Engineer: The target is a ubiquitin-like domain-containing protein from Paramecium, possibly just one domain of it: MIIYGAFDKKFSNNRINMKPFQVDISPNSTIEELKILITLQFTNLSLEEFDILNSQGIRQREISSVQGLYQERQDVIQIFVANSSNLNAACCNLI

The starting binder is a nanobody, numbered sequentially along its chain: DVQLVESGGGLVQPGGSLRLSCAASESTISGYRMAWYRQGPGEQRELVAVITPTGNAFYADSVKGRFTISRDNAKNMVYLLMSNLRPEDTAVYYCNRLNGEPWGQGTQVTVSS

A model of the two together, with the target as the first chain:
């Protein structure tokens, strides 16, 4: 399946050319695997610094299937790359 | 505190093959995503391959079809089989957990006629 990606307007990583992109991935793949493929396209993007948002802006869990990104009434599967909520969480403040 | 030692680098002619090894100690790798990175002269370190704990592999477009990442959890080892090597593959190669630290010393791969 082809997934269309863009960086959220508030995404902050000045080392990345934040242009729209595409990912070809199996419907049975996880969000984690989708994130791995995205990090392979953007050299300065770390897996831990971003989350995937669906077309409605909802953060996706890494164990979820990418098939869940499909919603009826959509012509394309759109995602957004956003700053990780874990970078702002107390559990990760030691970094 | 995992320690990672890369080996298997060397001088090879274009079109040649090398197998890199990564020996982990102090901690097991079996639950972690493992990766190979490389850093060419004057370049940023770049991710080239990832292998999940269950053995699913992912590659940068520049190496897809030429490189194969694998793991042996029982031996606490990660491998990178590089084939059809090109001069642009010349770099220091590093093994790590994906997004992990610290870095080992790496192993130099030089592809030159």

Where do they meet?

Analyst: Along a helical stretch of the target and an adjoining loop, where hydrophobic Ile36, Leu37, Leu40 and Leu47 lie among acidic Glu32, Glu33, Glu48 and Glu62. All structures and effects on binding here are computed estimates, not measurements.

Engineer: The first trial is L98I, in CDR3. What does it do to binding?

Analyst: It is predicted to impair binding. The binder's Leu98 rests against the target's Leu47, but with isoleucine no reliable pose emerges. Branching closer to the backbone may spoil the fit.

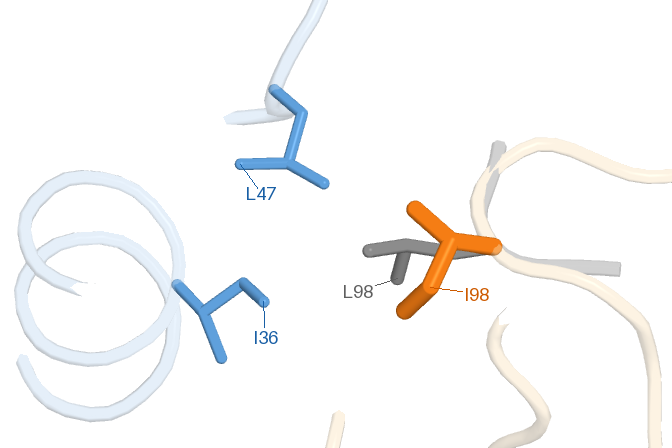
L98I beside the target's Ile36 and Leu47, with the old side chain gray, the new one orange and target residues blue. The close-ups each come from a single predicted structure, whose polar contacts are dashed; the discussion ignores those that don't recur across predictions.

Engineer: Would a variant with T52I and N56Y in CDR2, plus L98Q, be preferred over the parent sequence?

Analyst: No, the parent is predicted to bind better. Its Thr52 grazes the target's Ile36, its Asn56 hydrogen-bonds to the target's Glu33, and its Leu98 makes that hydrophobic contact. The variant's placement is uncertain, and no single change can be blamed.

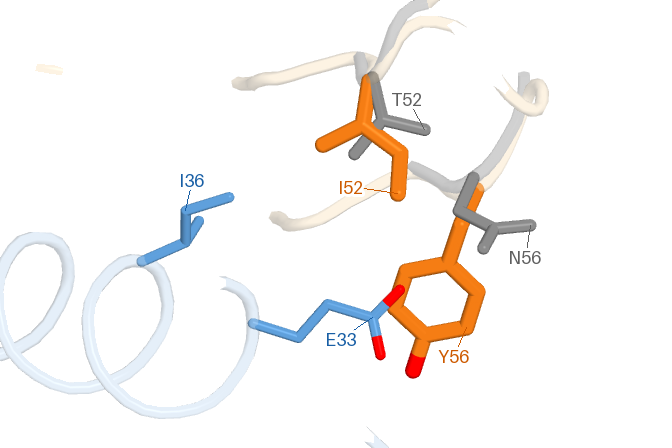
T52I and N56Y, laid onto the parent's pose, near the target's Glu33 and Ile36.

Engineer: Give me a call on R33H, V50I and N99R, one in each CDR: keep, cut or indifferent?

Analyst: Cut; predicted binding worsens. In the parent, Arg33 forms a salt bridge with the target's Glu32, Val50 lies against the target's Ile36, and Asn99 hydrogen-bonds to the backbone of the target's Leu47. The variant has no dependable pose. Histidine is mostly uncharged, so losing the salt bridge is one possible cause among several.

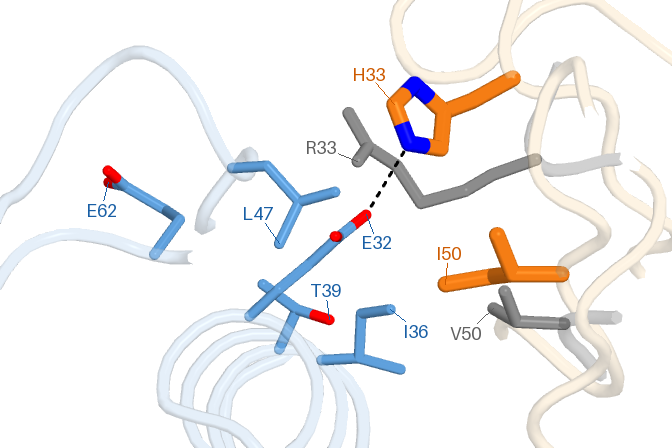
R33H and V50I with the target's Glu32, Ile36, Leu47 and Glu62.

Engineer: Suppose P53T and Y59V go into CDR2, along with N99H. What happens?

Analyst: Predicted binding increases, and all three enter the parent sequence. Binder position 53 makes no lasting contact either way, and 59 only brushes the target's Leu40. His99 keeps the backbone hydrogen bond and trades contact with the target's Glu48 for packing against its Thr39, Ser46 and Leu47. A ring that both packs and hydrogen-bonds plausibly suits this spot, but the credit belongs to the set.

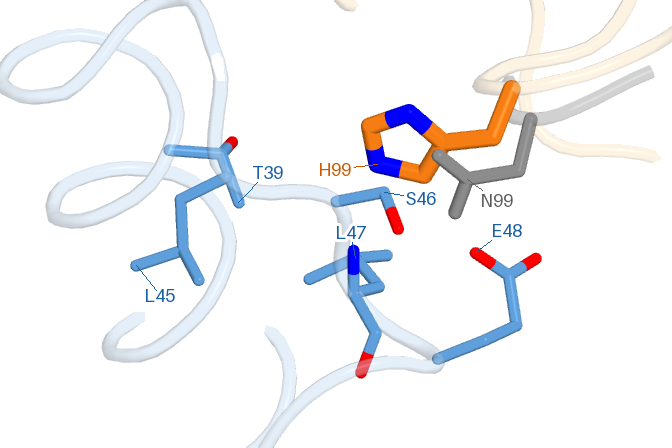
N99H among the target's Thr39, Ser46, Leu47 and Glu48.

Engineer: What's the binding outcome of V59L?

Analyst: A predicted reduction. Both side chains only skim the target's Leu40, so the contacts don't explain it.

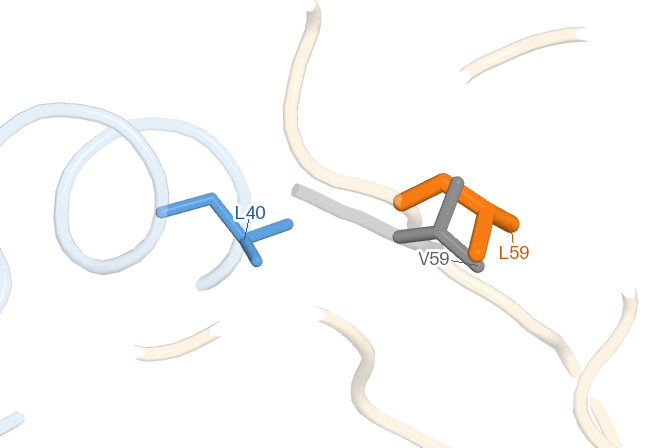
V59L near the target's Leu40.

Engineer: Is F58L, in CDR2, a neutral change?

Analyst: No, it's predicted to be beneficial, and it carries forward. Leucine covers the same target residues as phenylalanine, Glu33, Ile36 and Leu37, while the binder's Asn56 gains packing against Glu33. The smaller, branched side chain may nestle more closely against the helix.

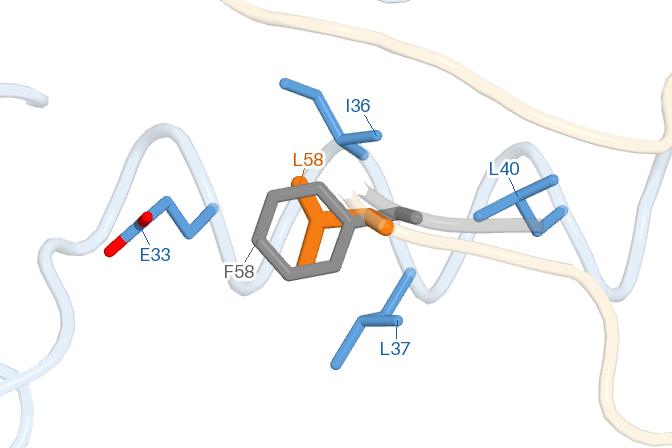
F58L against the target's Glu33, Ile36 and Leu37.

Engineer: What does G100K, in CDR3, do?

Analyst: It sharply impairs predicted binding. The binder's Gly100 has no regular partner, and lysine hardly reaches the target's Glu48 despite their opposite charges. Meanwhile the binder's His99 loses its contacts with the target's Ser46 and Leu47, hydrogen bond included. Glycine may permit a backbone shape that seats the loop.

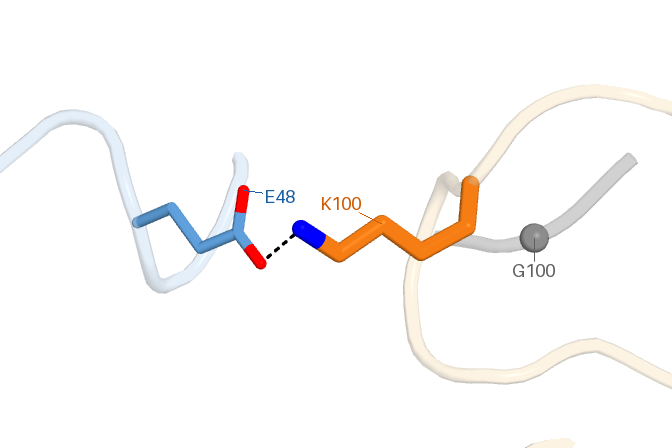
G100K near the target's Glu48.

Engineer: Would L58W be preferred over the parent?

Analyst: No, the parent is expected to bind far better. Leucine's fit against the target's Glu33, Ile36 and Leu37 gives way to an unresolved pose. Tryptophan is probably too bulky here.

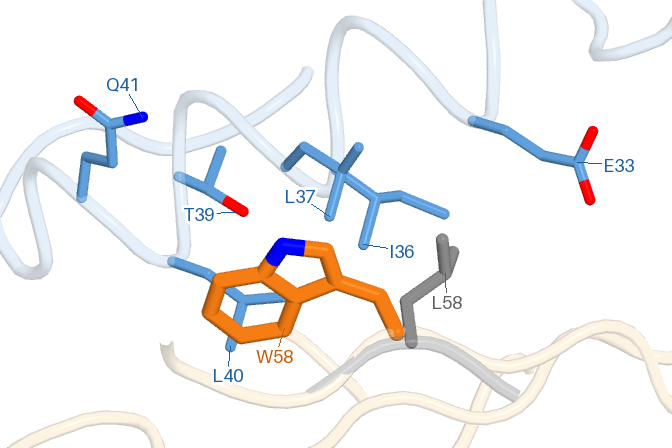
L58W, laid onto the parent's pose, by the target's Glu33, Ile36, Leu37 and Leu40.

Engineer: Keep, cut or indifferent on L98M?

Analyst: Cut; modelled binding worsens. Methionine gives up leucine's contact with the target's Leu47 and merely grazes its Thr39 and Glu48. The binder's His99 also loses its hold on the target's Ser46 and Leu47. Together with the isoleucine result, this suggests leucine's particular shape helps position CDR3.

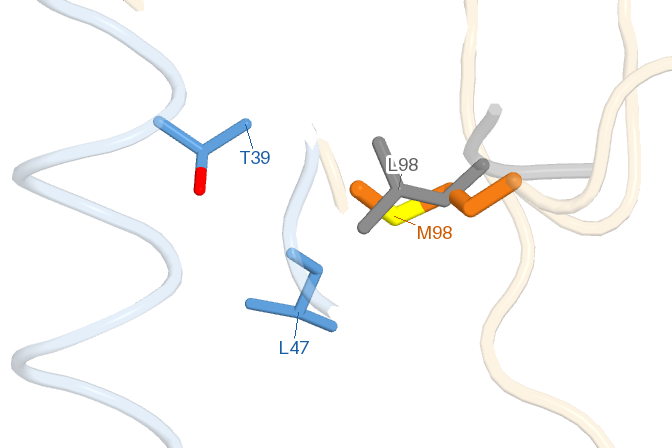
L98M with the target's Thr39 and Leu47.

Engineer: What happens if R33Y goes into CDR1?

Analyst: Predicted binding decreases steeply. In the current parent, Arg33 forms salt bridges with the target's Glu32 and Glu62 and leans on its Leu47. Tyrosine has no positive charge to offer that acidic pair, and the variant cannot be placed with confidence.

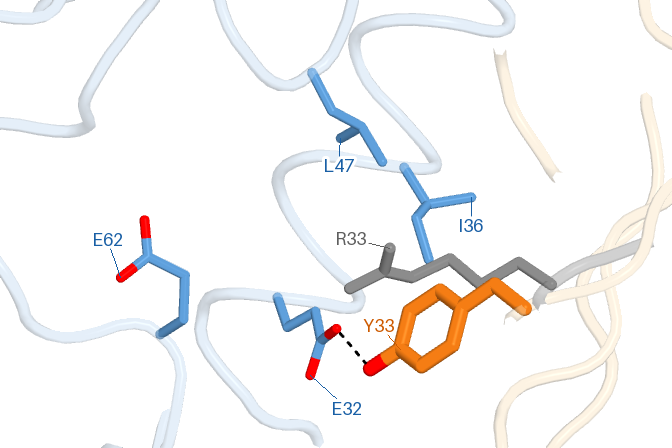
R33Y with the target's Glu32, Leu47 and Glu62.

Engineer: And the outcome of R33T?

Analyst: A large predicted reduction, again without a trustworthy pose. Threonine lacks both arginine's charge and its reach, which likely leaves the target's two glutamates without a partner.

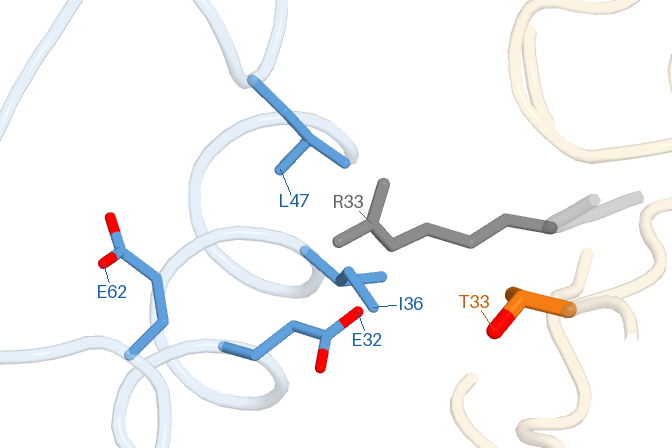
R33T with the target's Glu32, Leu47 and Glu62.

Engineer: Is L58E neutral?

Analyst: No, it's predicted to be highly detrimental, and the pose is uncertain. Glutamate would put a negative charge where leucine covers the target's hydrophobic Ile36 and Leu37, next to its like-charged Glu33. Both the cost of burying a charge and repulsion could contribute.

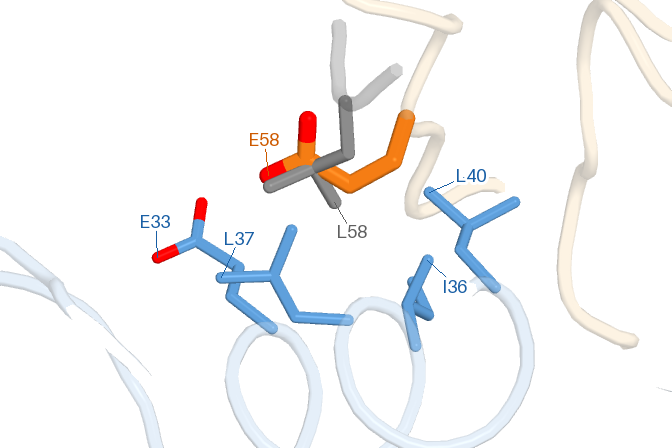
L58E with the target's Glu33, Ile36 and Leu37.

Engineer: What does N56V do?

Analyst: It enhances predicted binding and joins the parent sequence. Asparagine both hydrogen-bonds to and lies against the target's Glu33; valine keeps only the packing. That exposed hydrogen bond may be worth little, since water competes for it, while valine can cover the glutamate's nonpolar stem.

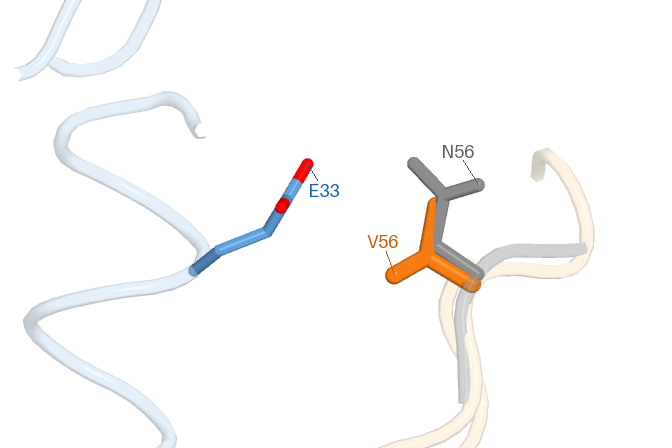
N56V beside the target's Glu33.

Engineer: With Val56 in place, would G100K be preferred?

Analyst: No, the parent is predicted to bind better. Lysine again only brushes the target's Glu48. This time the binder's His99 loses the target's Thr39, its Val50 loses the target's Leu40, and its framework Leu47 loses a backbone hydrogen bond to the target's Thr43. Both lysine trials suggest that replacing this glycine unsettles other contacts.

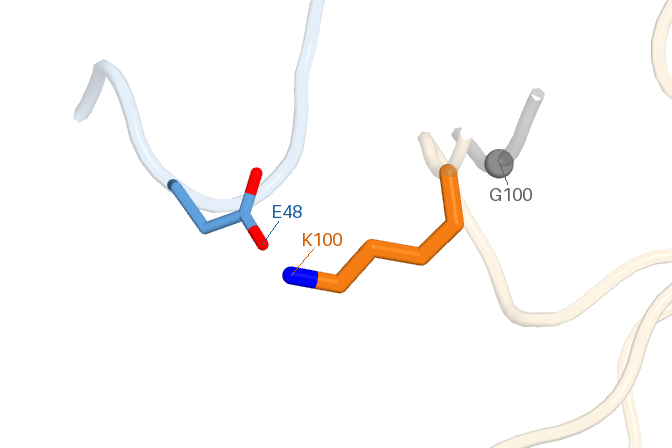
G100K in the Val56 parent, near the target's Glu48.

Engineer: What's your call on L58M?

Analyst: Cut; predicted binding worsens greatly. Methionine meets the same target residues, Glu33, Ile36 and Leu37, so the contacts don't account for the drop. Its flexible, unbranched chain may fit less snugly than leucine.

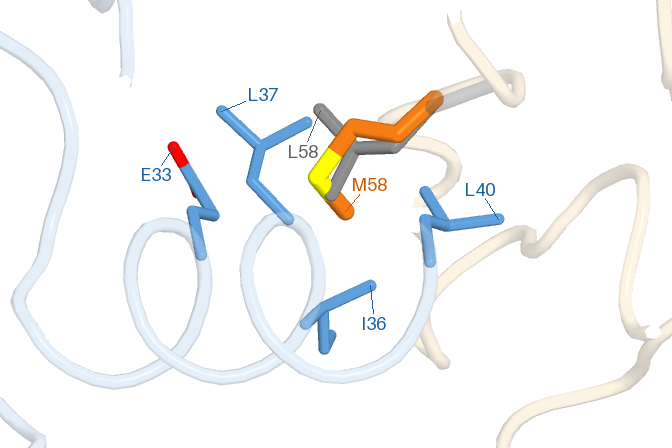
L58M against the target's Glu33, Ile36 and Leu37.

Engineer: What happens with V59L in this parent?

Analyst: Predicted binding stays about the same, so valine remains. Either side chain just skims the target's Leu37 and Leu40. The earlier penalty doesn't recur, but leucine offers no gain in either background.

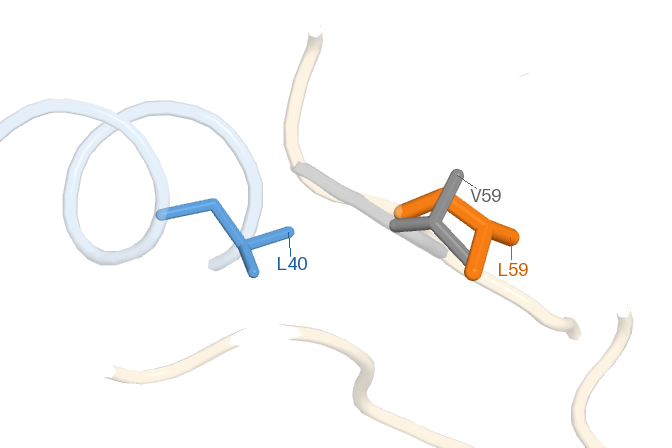
V59L in the Val56 parent, near the target's Leu40.

Engineer: And the outcome of R33Y in this parent?

Analyst: A large predicted reduction. This time there is a pose: tyrosine hydrogen-bonds to the target's Glu32 and sits against its Glu32, Ile36 and Leu47. Both salt bridges are gone, however, and these neutral contacts apparently cannot replace them.

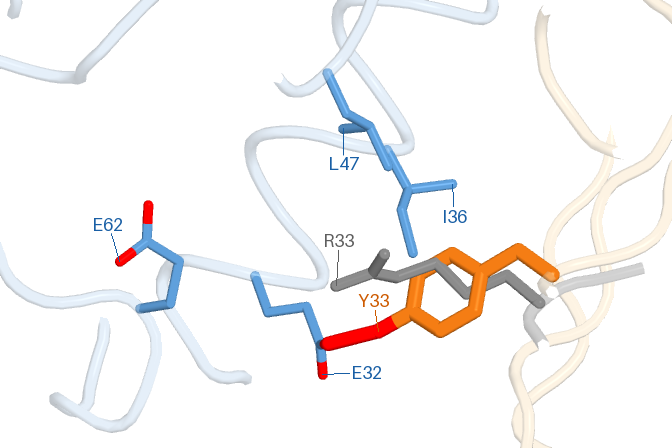
R33Y in the Val56 parent, with the target's Glu32, Ile36, Leu47 and Glu62.

Engineer: Which design comes out best overall?

Analyst: The one carrying P53T, N56V, F58L, Y59V and N99H. It is predicted to bind far better than the start, though its modelled interface is only moderately certain. Its sequence is: DVQLVESGGGLVQPGGSLRLSCAASESTISGYRMAWYRQGPGEQRELVAVITTTGVALVADSVKGRFTISRDNAKNMVYLLMSNLRPEDTAVYYCNRLHGEPWGQGTQVTVSS

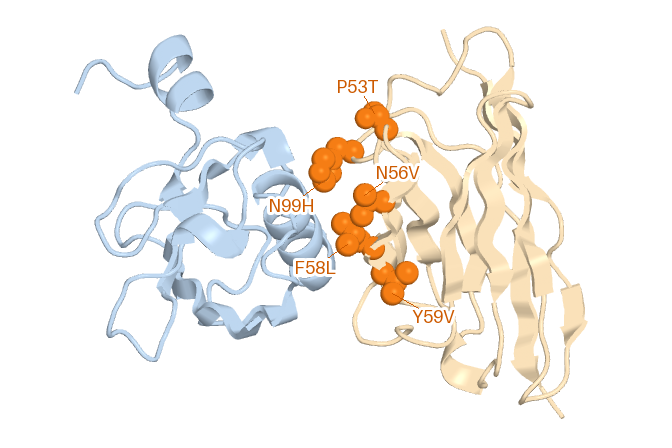
The final complex, with the target pale blue, the binder pale orange and side chains that differ from the start as orange spheres.

Engineer: So what does this target want from a binder?

Analyst: The predictions favor a positive charge beside closely fitted hydrophobic side chains. The binder's Arg33 supplies the charge, pairing with the target's Glu32 and Glu62. Along the helix, they favor leucine at binder position 58, over the target's Ile36 and Leu37, and valine at 56, against its Glu33. The binder's Val50 and framework Leu47 extend the packing to the target's Leu40, though neither is tested alone.

In CDR3, they favor Leu98 against the target's Leu47 and a flexible Gly100. His99, between them, adds packing and a backbone hydrogen bond, although its own contribution is never isolated.

They argue against a neutral residue at binder position 33, an aromatic, acidic or unbranched one at 58, isoleucine or methionine at 98, and lysine at 100. On this surface, being hydrophobic appears insufficient without the matching shape, and a positive charge appears useful only where it reaches its partner without disturbing nearby contacts.